# Mutating a minibinder against a polyketide cyclase family protein

The target was a polyketide cyclase / dehydrase and lipid transport protein from Planctomycetes bacterium CA13: MSYQILHSVCEAPLEIPSGDIDLRQWLFGLSDEEYQKCAKGHLAAGSSLMPDGTQTSVNVESVGGHLMIQHYLPEISLQNQLKLVSHSDCWLFHLWYVHLKVTWEIEVLPMSATKCLFQNTVVVEHDRLIMKVLTALFFGSMFLRKHNAAETPRFAENLVEMTLRKSENGSIAR

The starting design was a 75-residue minibinder: MSESKRLALLALIASFRFYEEYGDEDDLAQVYQKARKKGFRFTPEEIAEAMREQGFSVDQIERLLKLIERLDERQ

Co-folded model of the target and the binder:
């Protein structure tokens, strides 16, 4: 029993073969500094291992005046597809606590032998209908859509940069 | 308390919720260490007050304070 607040799909083309990309290595390897480069309001990122060996990704961001802290657990973890779910802690206007369910799906779709499409999907849900209504009234979804649209090309650029850096290091064999 | 310090404290509290559910002490430790690296220091009173404002029980507050003590000892 949950109500969808946001469903955003954003895409960016990549001038690199899809087979060269490892989304798991990229996402679970993101540092504060790399994450901060990808959008205004990205504050911190890290990864950890749960006791059962499951990799997690934590990030902290301020979007539209709201503090959001995601603790992502993977539901799908493949080289070319991540589906991560977070029971996120959110403080509206940095003041009022709200629990949100955030699903983050990242996918790399081949377009040709040398090109692929980076797809960034974010779904935000809440257990109470009133929160869906309040979000629509305060234009919260619009700020989230703008944030997701702005971060997608920068995530895509970072992904390519990190992939090429790894390829260069492997080629040099030093 | 500054706004950035308060946000870091809220992030610590969020990581404590995650720790209580999933046992991920590594996540809690890294969030705590990132705050310390930025120069933020939280007194037990500051942590307790923030947790009370967020509706945590006395037992939960005591557990986080003990965790913070252990994390400080490992440094």
């Amino acid at each position: 029993m949950s109500y969808q607040i946001l469903h955003s799909v954003c895409e960016a083309p990549l001038e690199i073969p899809s087979g060269d990309i490892d989304l798991r290595q990229w996402l679970f390897g993101l540092s504060d500094e790399e994450y901060q480069k990808c959008a205004k309001g990205h504050l911190a990122a890290g990864s950890s291992l749960m006791p059962d060996g499951t990799q997690t990704s934590v990030n902290v961001e301020s979007v539209g005046g709201h503090l959001m802290i995601q603790h992502y657990l993977p539901e799908i973890s493949l080289q070319n597809q991540l589906k991560l779910v977070s029971h996120s802690d959110c403080w509206l206007f940095h003041l009022w606590y709200v629990h949100l369910k955030v699903t983050w799906e990242i996918e790399v779709l081949p377009m040709s032998a040398t090109k692929c499409l980076f797809q960034n999907t974010v779904v935000v849900e809440h257990d109470r209908l009133i929160m869906k209504v309040l979000t629509a009234l305060f234009f919260g979804s619009m700020f989230l859509r703008k944030h997701n649209a702005a971060e997608t090309p920068r995530f895509a650029e970072n992904l390519v940069e990190m992939t090429l850096r790894k390829s260069e290091n492997g080629s040099i064999a030093r | 308390m500054s706004e950035s310090k308060r946000l870091a404290l809220l992030a610590l509290i969020a990581s404590f919720r995650f720790y209580e559910e999933y046992g991920d002490e590594d996540d809690l430790a890294q969030v705590y260490q990132k705050a310390r690296k930025k120069g933020f220091r939280f007194t037990p009173e500051e942590i307790a007050e923030a947790m009370r404002e967020q509706g945590f029980s006395v037992d939960q507050i005591e557990r986080l304070l003990k965790l913070i003590e252990r994390l400080d000892e490992r440094q």

The site was mostly a face of strands, combining hydrophobic residues (Leu67, Ile69, Leu73, Trp91) with polar ones (His71, Asp89), plus His94 in a loop. The binder met it with three helices and a loop.

All structures and binding effects here were computed, not measured. Each round mutated the template, meaning the best design so far. Residues are the binder's unless assigned to the target.

## Round 1: Ala14Val and Tyr22Gln

The thing to know about valine in place of Ala14, with glutamine in place of Tyr22, is that the pair weakened the predicted interaction. The pose changed, and position 14, in helix 1, moved from target Ile69 and Asp89 to target Ala44, Ala45 and Val58. Gln22 kept no lasting contact, whereas the tyrosine had rested on target Met50 and Leu73.

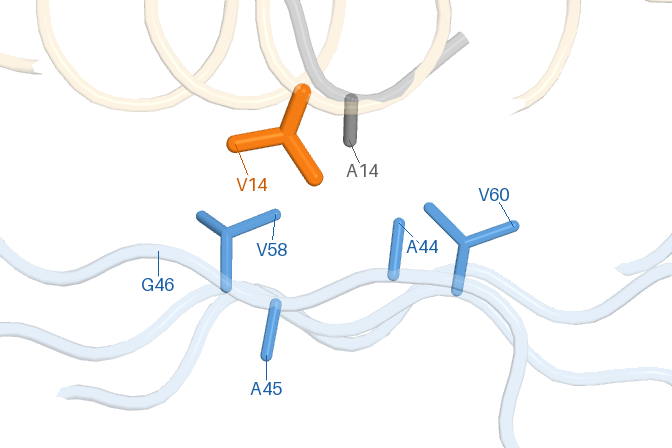
Ala14Val near target Ala44, Ala45 and Val58, with the old binder laid onto the new pose (old side chain gray, new orange, target blue). Throughout, dashed lines are the polar contacts of just the one model drawn; only those that persist from model to model count as bonds in the text.

## Round 2: Ala14Ser

Serine in place of Ala14 looked like an improvement in the prediction and was carried forward. It kept alanine's packing against target Ile69 and Asp89 and added hydrogen bonds to target His71 and Asp89. A small hydroxyl seemed well suited to these polar neighbours. Meanwhile, Ser15 lost its bond to target His71, and Asp26 gained one to the backbone of target Leu49.

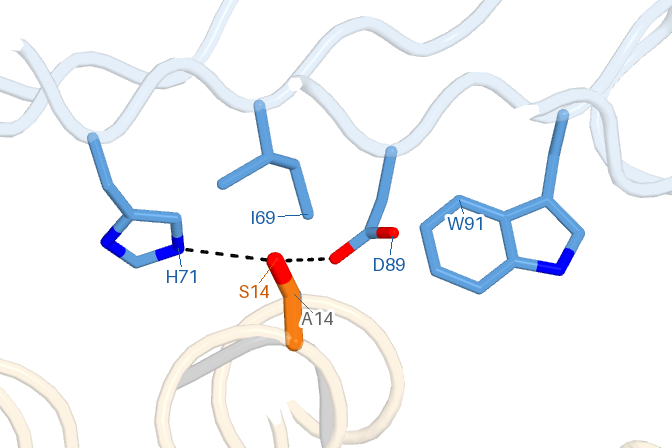
Ala14Ser with target Ile69, His71 and Asp89.

## Round 3: Tyr22Glu and Lys38Pro

Glutamate in place of Tyr22, with proline in place of Lys38, made predicted binding far worse, and no reliable pose emerged. A carboxylate was probably a poor substitute for a ring lying on target Met50 and Leu73. Lys38 had only grazed target Leu43, but proline could have disrupted helix 2.

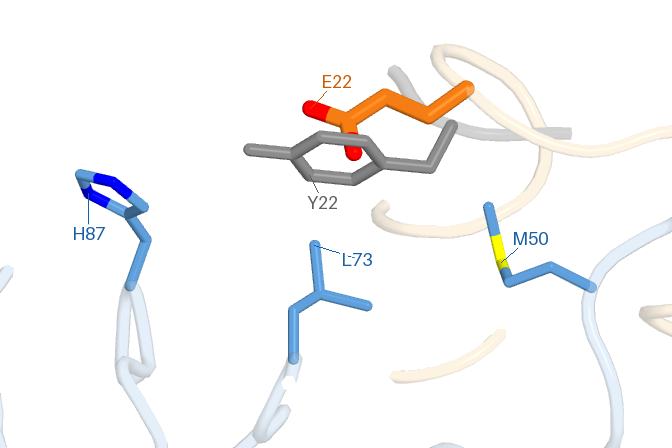
Tyr22Glu with target Met50, Leu73 and His87.

## Round 4: Gly23Ile

With isoleucine in place of Gly23, predicted affinity fell sharply, and the binder could not be placed confidently. This loop glycine had hardly touched target Pro51, so lost contacts explained little. The loop may have needed glycine's backbone freedom or small size.

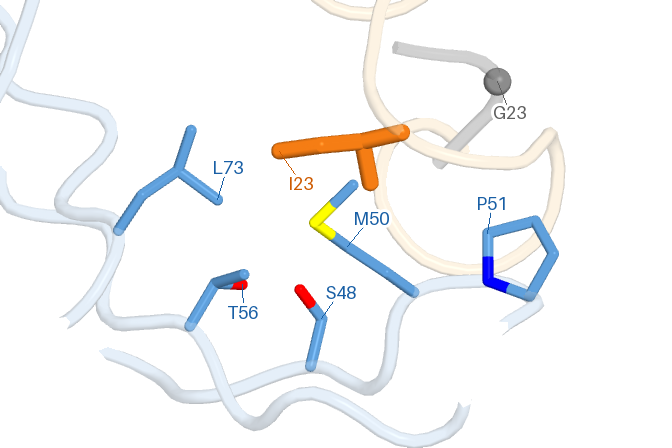
Gly23Ile laid onto the template's pose, near target Met50 and Pro51.

## Round 5: Arg17Lys and Phe18Val

Lysine in place of Arg17, with valine in place of Phe18, greatly weakened the modelled interaction and left the pose uncertain. In helix 1, Arg17 had formed a salt bridge with target Asp89, while Phe18 had lain against target His71 and Leu73. Lysine kept the charge without arginine's geometry, and valine lacked the ring's reach. Either could have mattered.

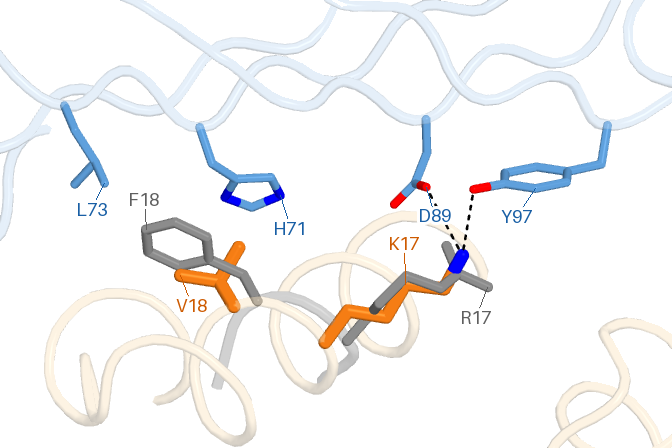
Arg17Lys and Phe18Val with target His71, Leu73 and Asp89.

## Round 6: Ser14Thr and Gln30Tyr

Threonine in place of Ser14, with tyrosine in place of Gln30, looked like a large step backward in the prediction, with no trustworthy pose. Threonine's extra methyl may have crowded the hydroxyl's site at target His71 and Asp89. Tyrosine may equally have been too bulky in helix 2, where Gln30 had touched target Gly46 and bonded to the backbone of target Ser47.

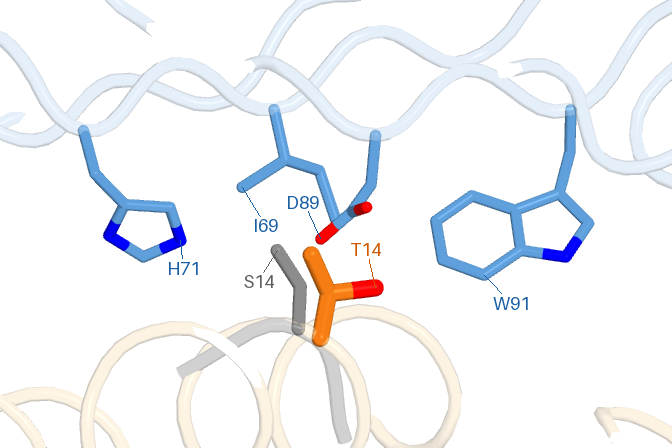
Ser14Thr laid onto the template's pose, with target Ile69, His71 and Asp89.

## Round 7: Arg6Leu and Ala11Gly

Leucine in place of Arg6, with glycine in place of Ala11, made the binder's predicted grip worse. Arginine's hydrogen bond to the backbone of target His94 disappeared, and leucine found no stable partner. Ala11 had brushed target Val60 and Ile69, while glycine brushed only the latter and may also have loosened helix 1.

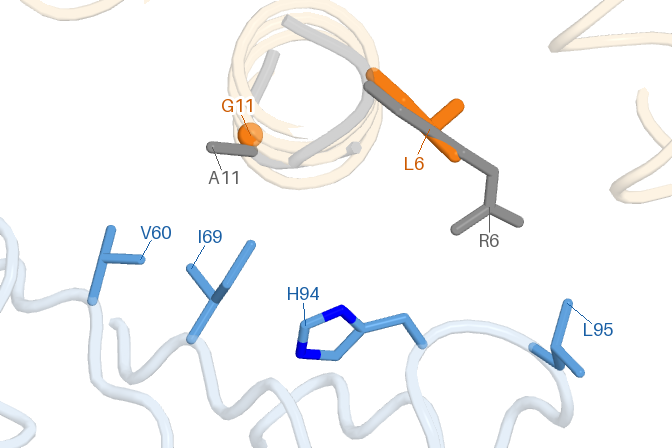
Ala11Gly and Arg6Leu with target Val60, Ile69 and His94.

## Round 8: Arg6Leu and Leu7Glu

When leucine went in place of Arg6 and glutamate in place of Leu7, predicted affinity rose, and both entered the template. Leu6 only skimmed target His94. Leu7 had packed against that histidine, but Glu7 also hydrogen-bonded to it and reached target Leu67. Glu3 traded its own bond to the histidine for packing.

Glutamate plausibly suited this spot by offering both a carbon stem and a polar tip, though neither mutation was tested alone. The result also cast suspicion on Gly11 in the previous round.

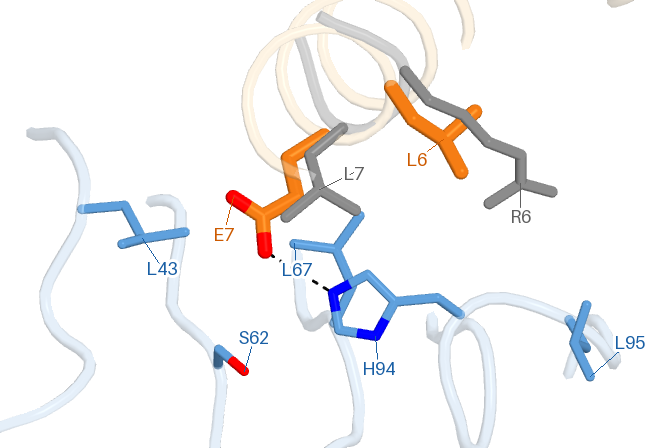
Leu7Glu and Arg6Leu with target Leu67 and His94.

## Round 9: Arg17Tyr

Tyrosine in place of Arg17 severely weakened the predicted interaction, leaving no dependable pose. A neutral ring could not reproduce the salt bridge with target Asp89. As a lone mutation, this was the clearest evidence for arginine here.

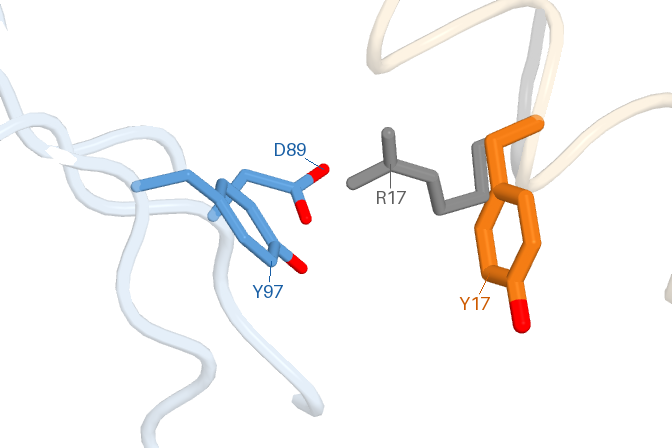
Arg17Tyr laid onto the template's pose, with target Asp89 and Tyr97.

## Round 10: Phe18Leu and Lys34Thr

The mutant with leucine in place of Phe18 and threonine in place of Lys34 looked far poorer by computation, and its placement was unresolved. Leucine removed the flat ring facing target His71 and Leu73. Threonine, short and neutral, was unlikely to replace the helix 2 lysine's salt bridge to target Asp32 or its bond to the backbone of target Ala45.

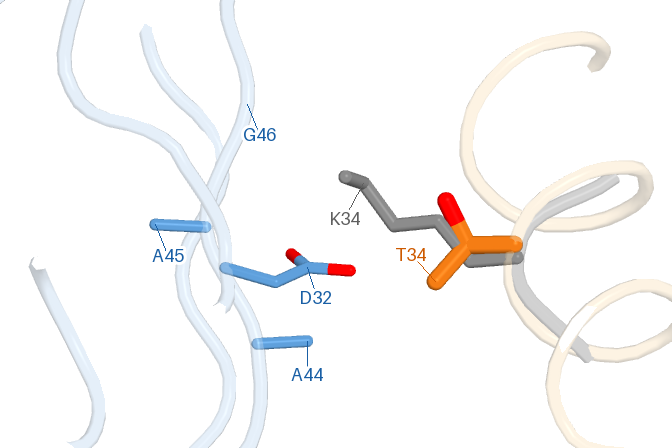
Lys34Thr laid onto the template's pose, with target Asp32 and Ala45.

## Round 11: Glu3Arg

Arginine in place of Glu3 left predicted binding about the same, and the template kept glutamate. Both residues leaned on target His94, suggesting that charge mattered little at this end of helix 1.

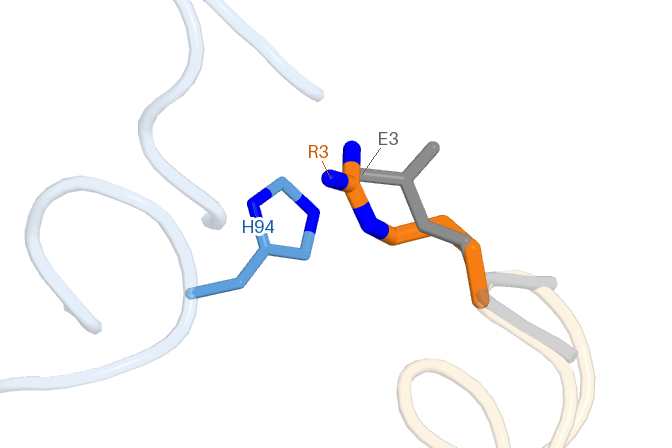
Glu3Arg with target His94.

## Round 12: Leu10Val and Ser14Asp

With valine in place of Leu10 and aspartate in place of Ser14, computed affinity dropped steeply, and no convincing pose was found. Valine may have been too short to reach target Leu67 and Trp91 as leucine had. Aspartate may have been repelled by target Asp89, serine's former hydrogen-bond partner.

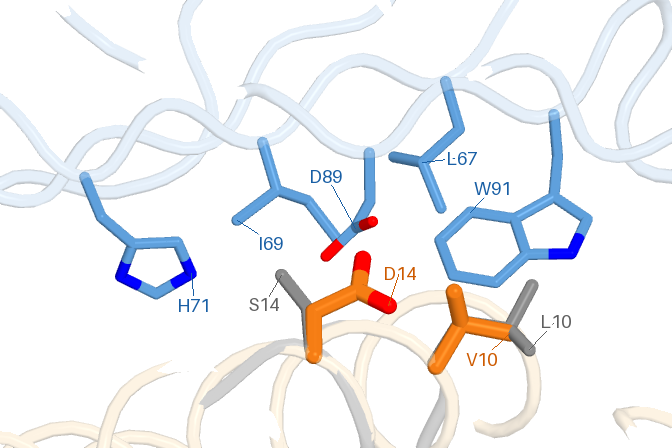
Ser14Asp and Leu10Val laid onto the template's pose, with target Leu67, His71, Asp89 and Trp91.

## Round 13: Leu10Glu and Phe18Leu

Glutamate in place of Leu10, with leucine in place of Phe18, greatly weakened the predicted interaction, again without a credible pose. Burying a charge against target Leu67 and Trp91 would have been costly, but the simultaneous loss of the ring at target His71 and Leu73 kept the causes entangled.

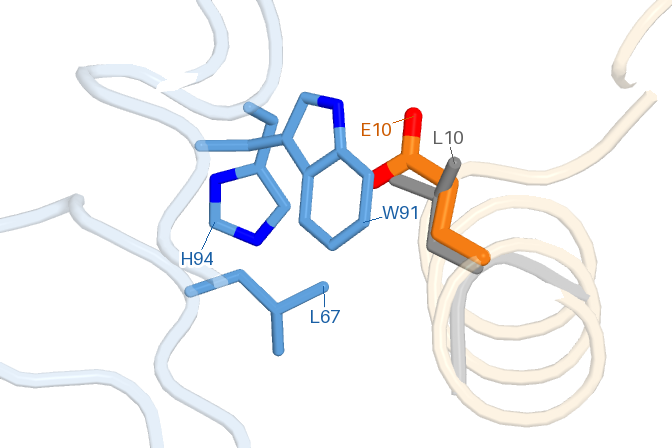
Leu10Glu laid onto the template's pose, with target Leu67 and Trp91.

## Round 14: Phe18Lys and Asp27Asn

Lysine in place of Phe18, with asparagine in place of Asp27, looked like a major setback in the model. Lys18 still touched target His71 and bonded to the backbone of target His87, but left target Leu73. In helix 2, Asp27's hydrogen bond to target His71 gave way to glancing contacts, while Gln30 and Val31 lost packing. The new bond apparently could not offset these losses.

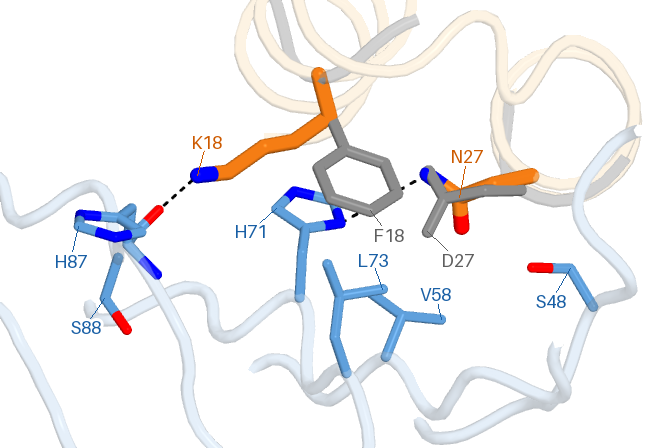
Phe18Lys and Asp27Asn with target His71, Leu73 and His87.

## Round 15: Glu7Arg and Gln54Met

Arginine in place of Glu7, with methionine in place of Gln54, made expected binding much worse. Arg7 lay against target Leu43 and Leu67 but abandoned target His94, as did Glu3. In helix 3, Met54 packed against target Trp91 and Tyr97 without glutamine's hydrogen bond to the tryptophan. Gln30 and Val31 also lost packing, though Arg17 reached target His99. The added packing seemed a poor trade for the hydrogen bonds.

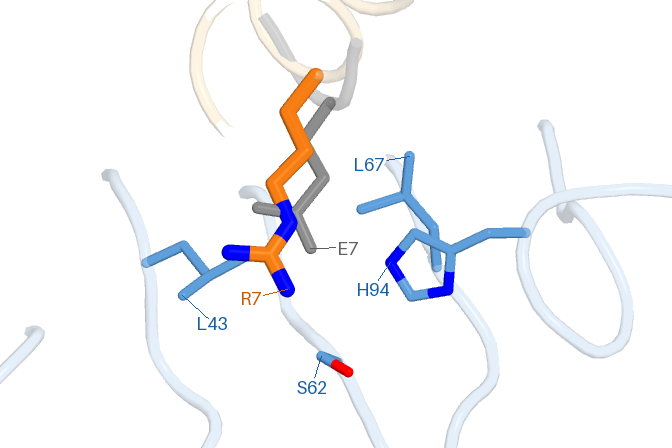
Glu7Arg with target Leu43, Leu67 and His94.

## Round 16: Val31Ala and Gln54Asn

When alanine went in place of Val31 and asparagine in place of Gln54, predicted affinity rose, and both were kept. The shorter amide preserved the hydrogen bond and packing with target Trp91. Ala31, in helix 2, gave up valine's contact with target Val58, while Phe18 gained target Thr56. Asp26 and Asp27 lost their bonds to target Leu49 and His71, and Gln30 left target Gly46. These contacts did not readily explain the gain.

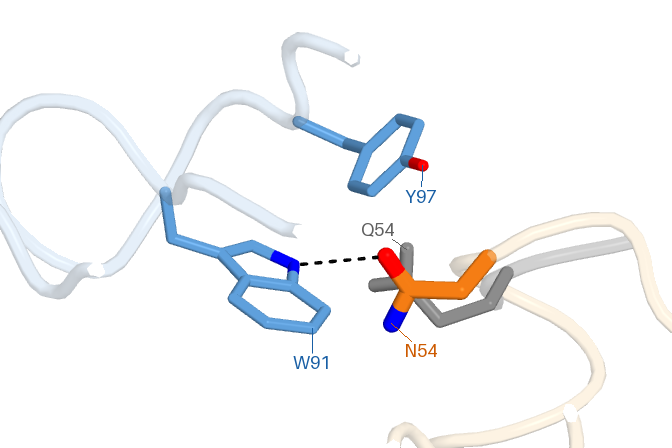
Gln54Asn with target Trp91 and Tyr97.

## The final design

The best design came from round 16 and carried Leu6, Glu7, Ser14, Ala31 and Asn54: MSESKLEALLALISSFRFYEEYGDEDDLAQAYQKARKKGFRFTPEEIAEAMRENGFSVDQIERLLKLIERLDERQ

It was predicted to bind far better than the start, with a confidently modelled interface.

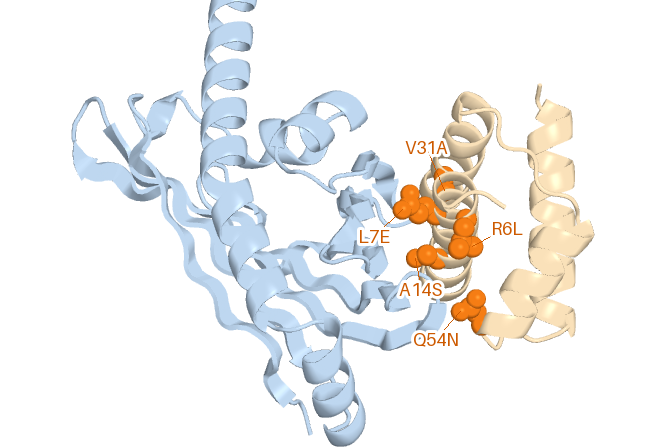
The final complex, target pale blue and binder pale orange, with side chains that differ from the start as orange spheres.

## What the target wants

The predictions favored an interface centred on helix 1, with a small hydroxyl at 14 for target His71 and Asp89, and arginine at 17 for that same aspartate. They also favored a flexible glycine at 23.

Evidence from paired mutations was less certain. It pointed to leucine at 10 against target Leu67 and Trp91, and aromatic rings at 18 and 22 around target Leu73. It also supported glutamate at 7 for target His94, lysine at 34 for target Asp32, and an amide at 54 for target Trp91. Position 3 tolerated either charge.

The predictions argued against branching or negative charge at 14, bulk at 23, losing Arg17, and shrinking or charging the hydrophobic side chains at 10, 18 and 22.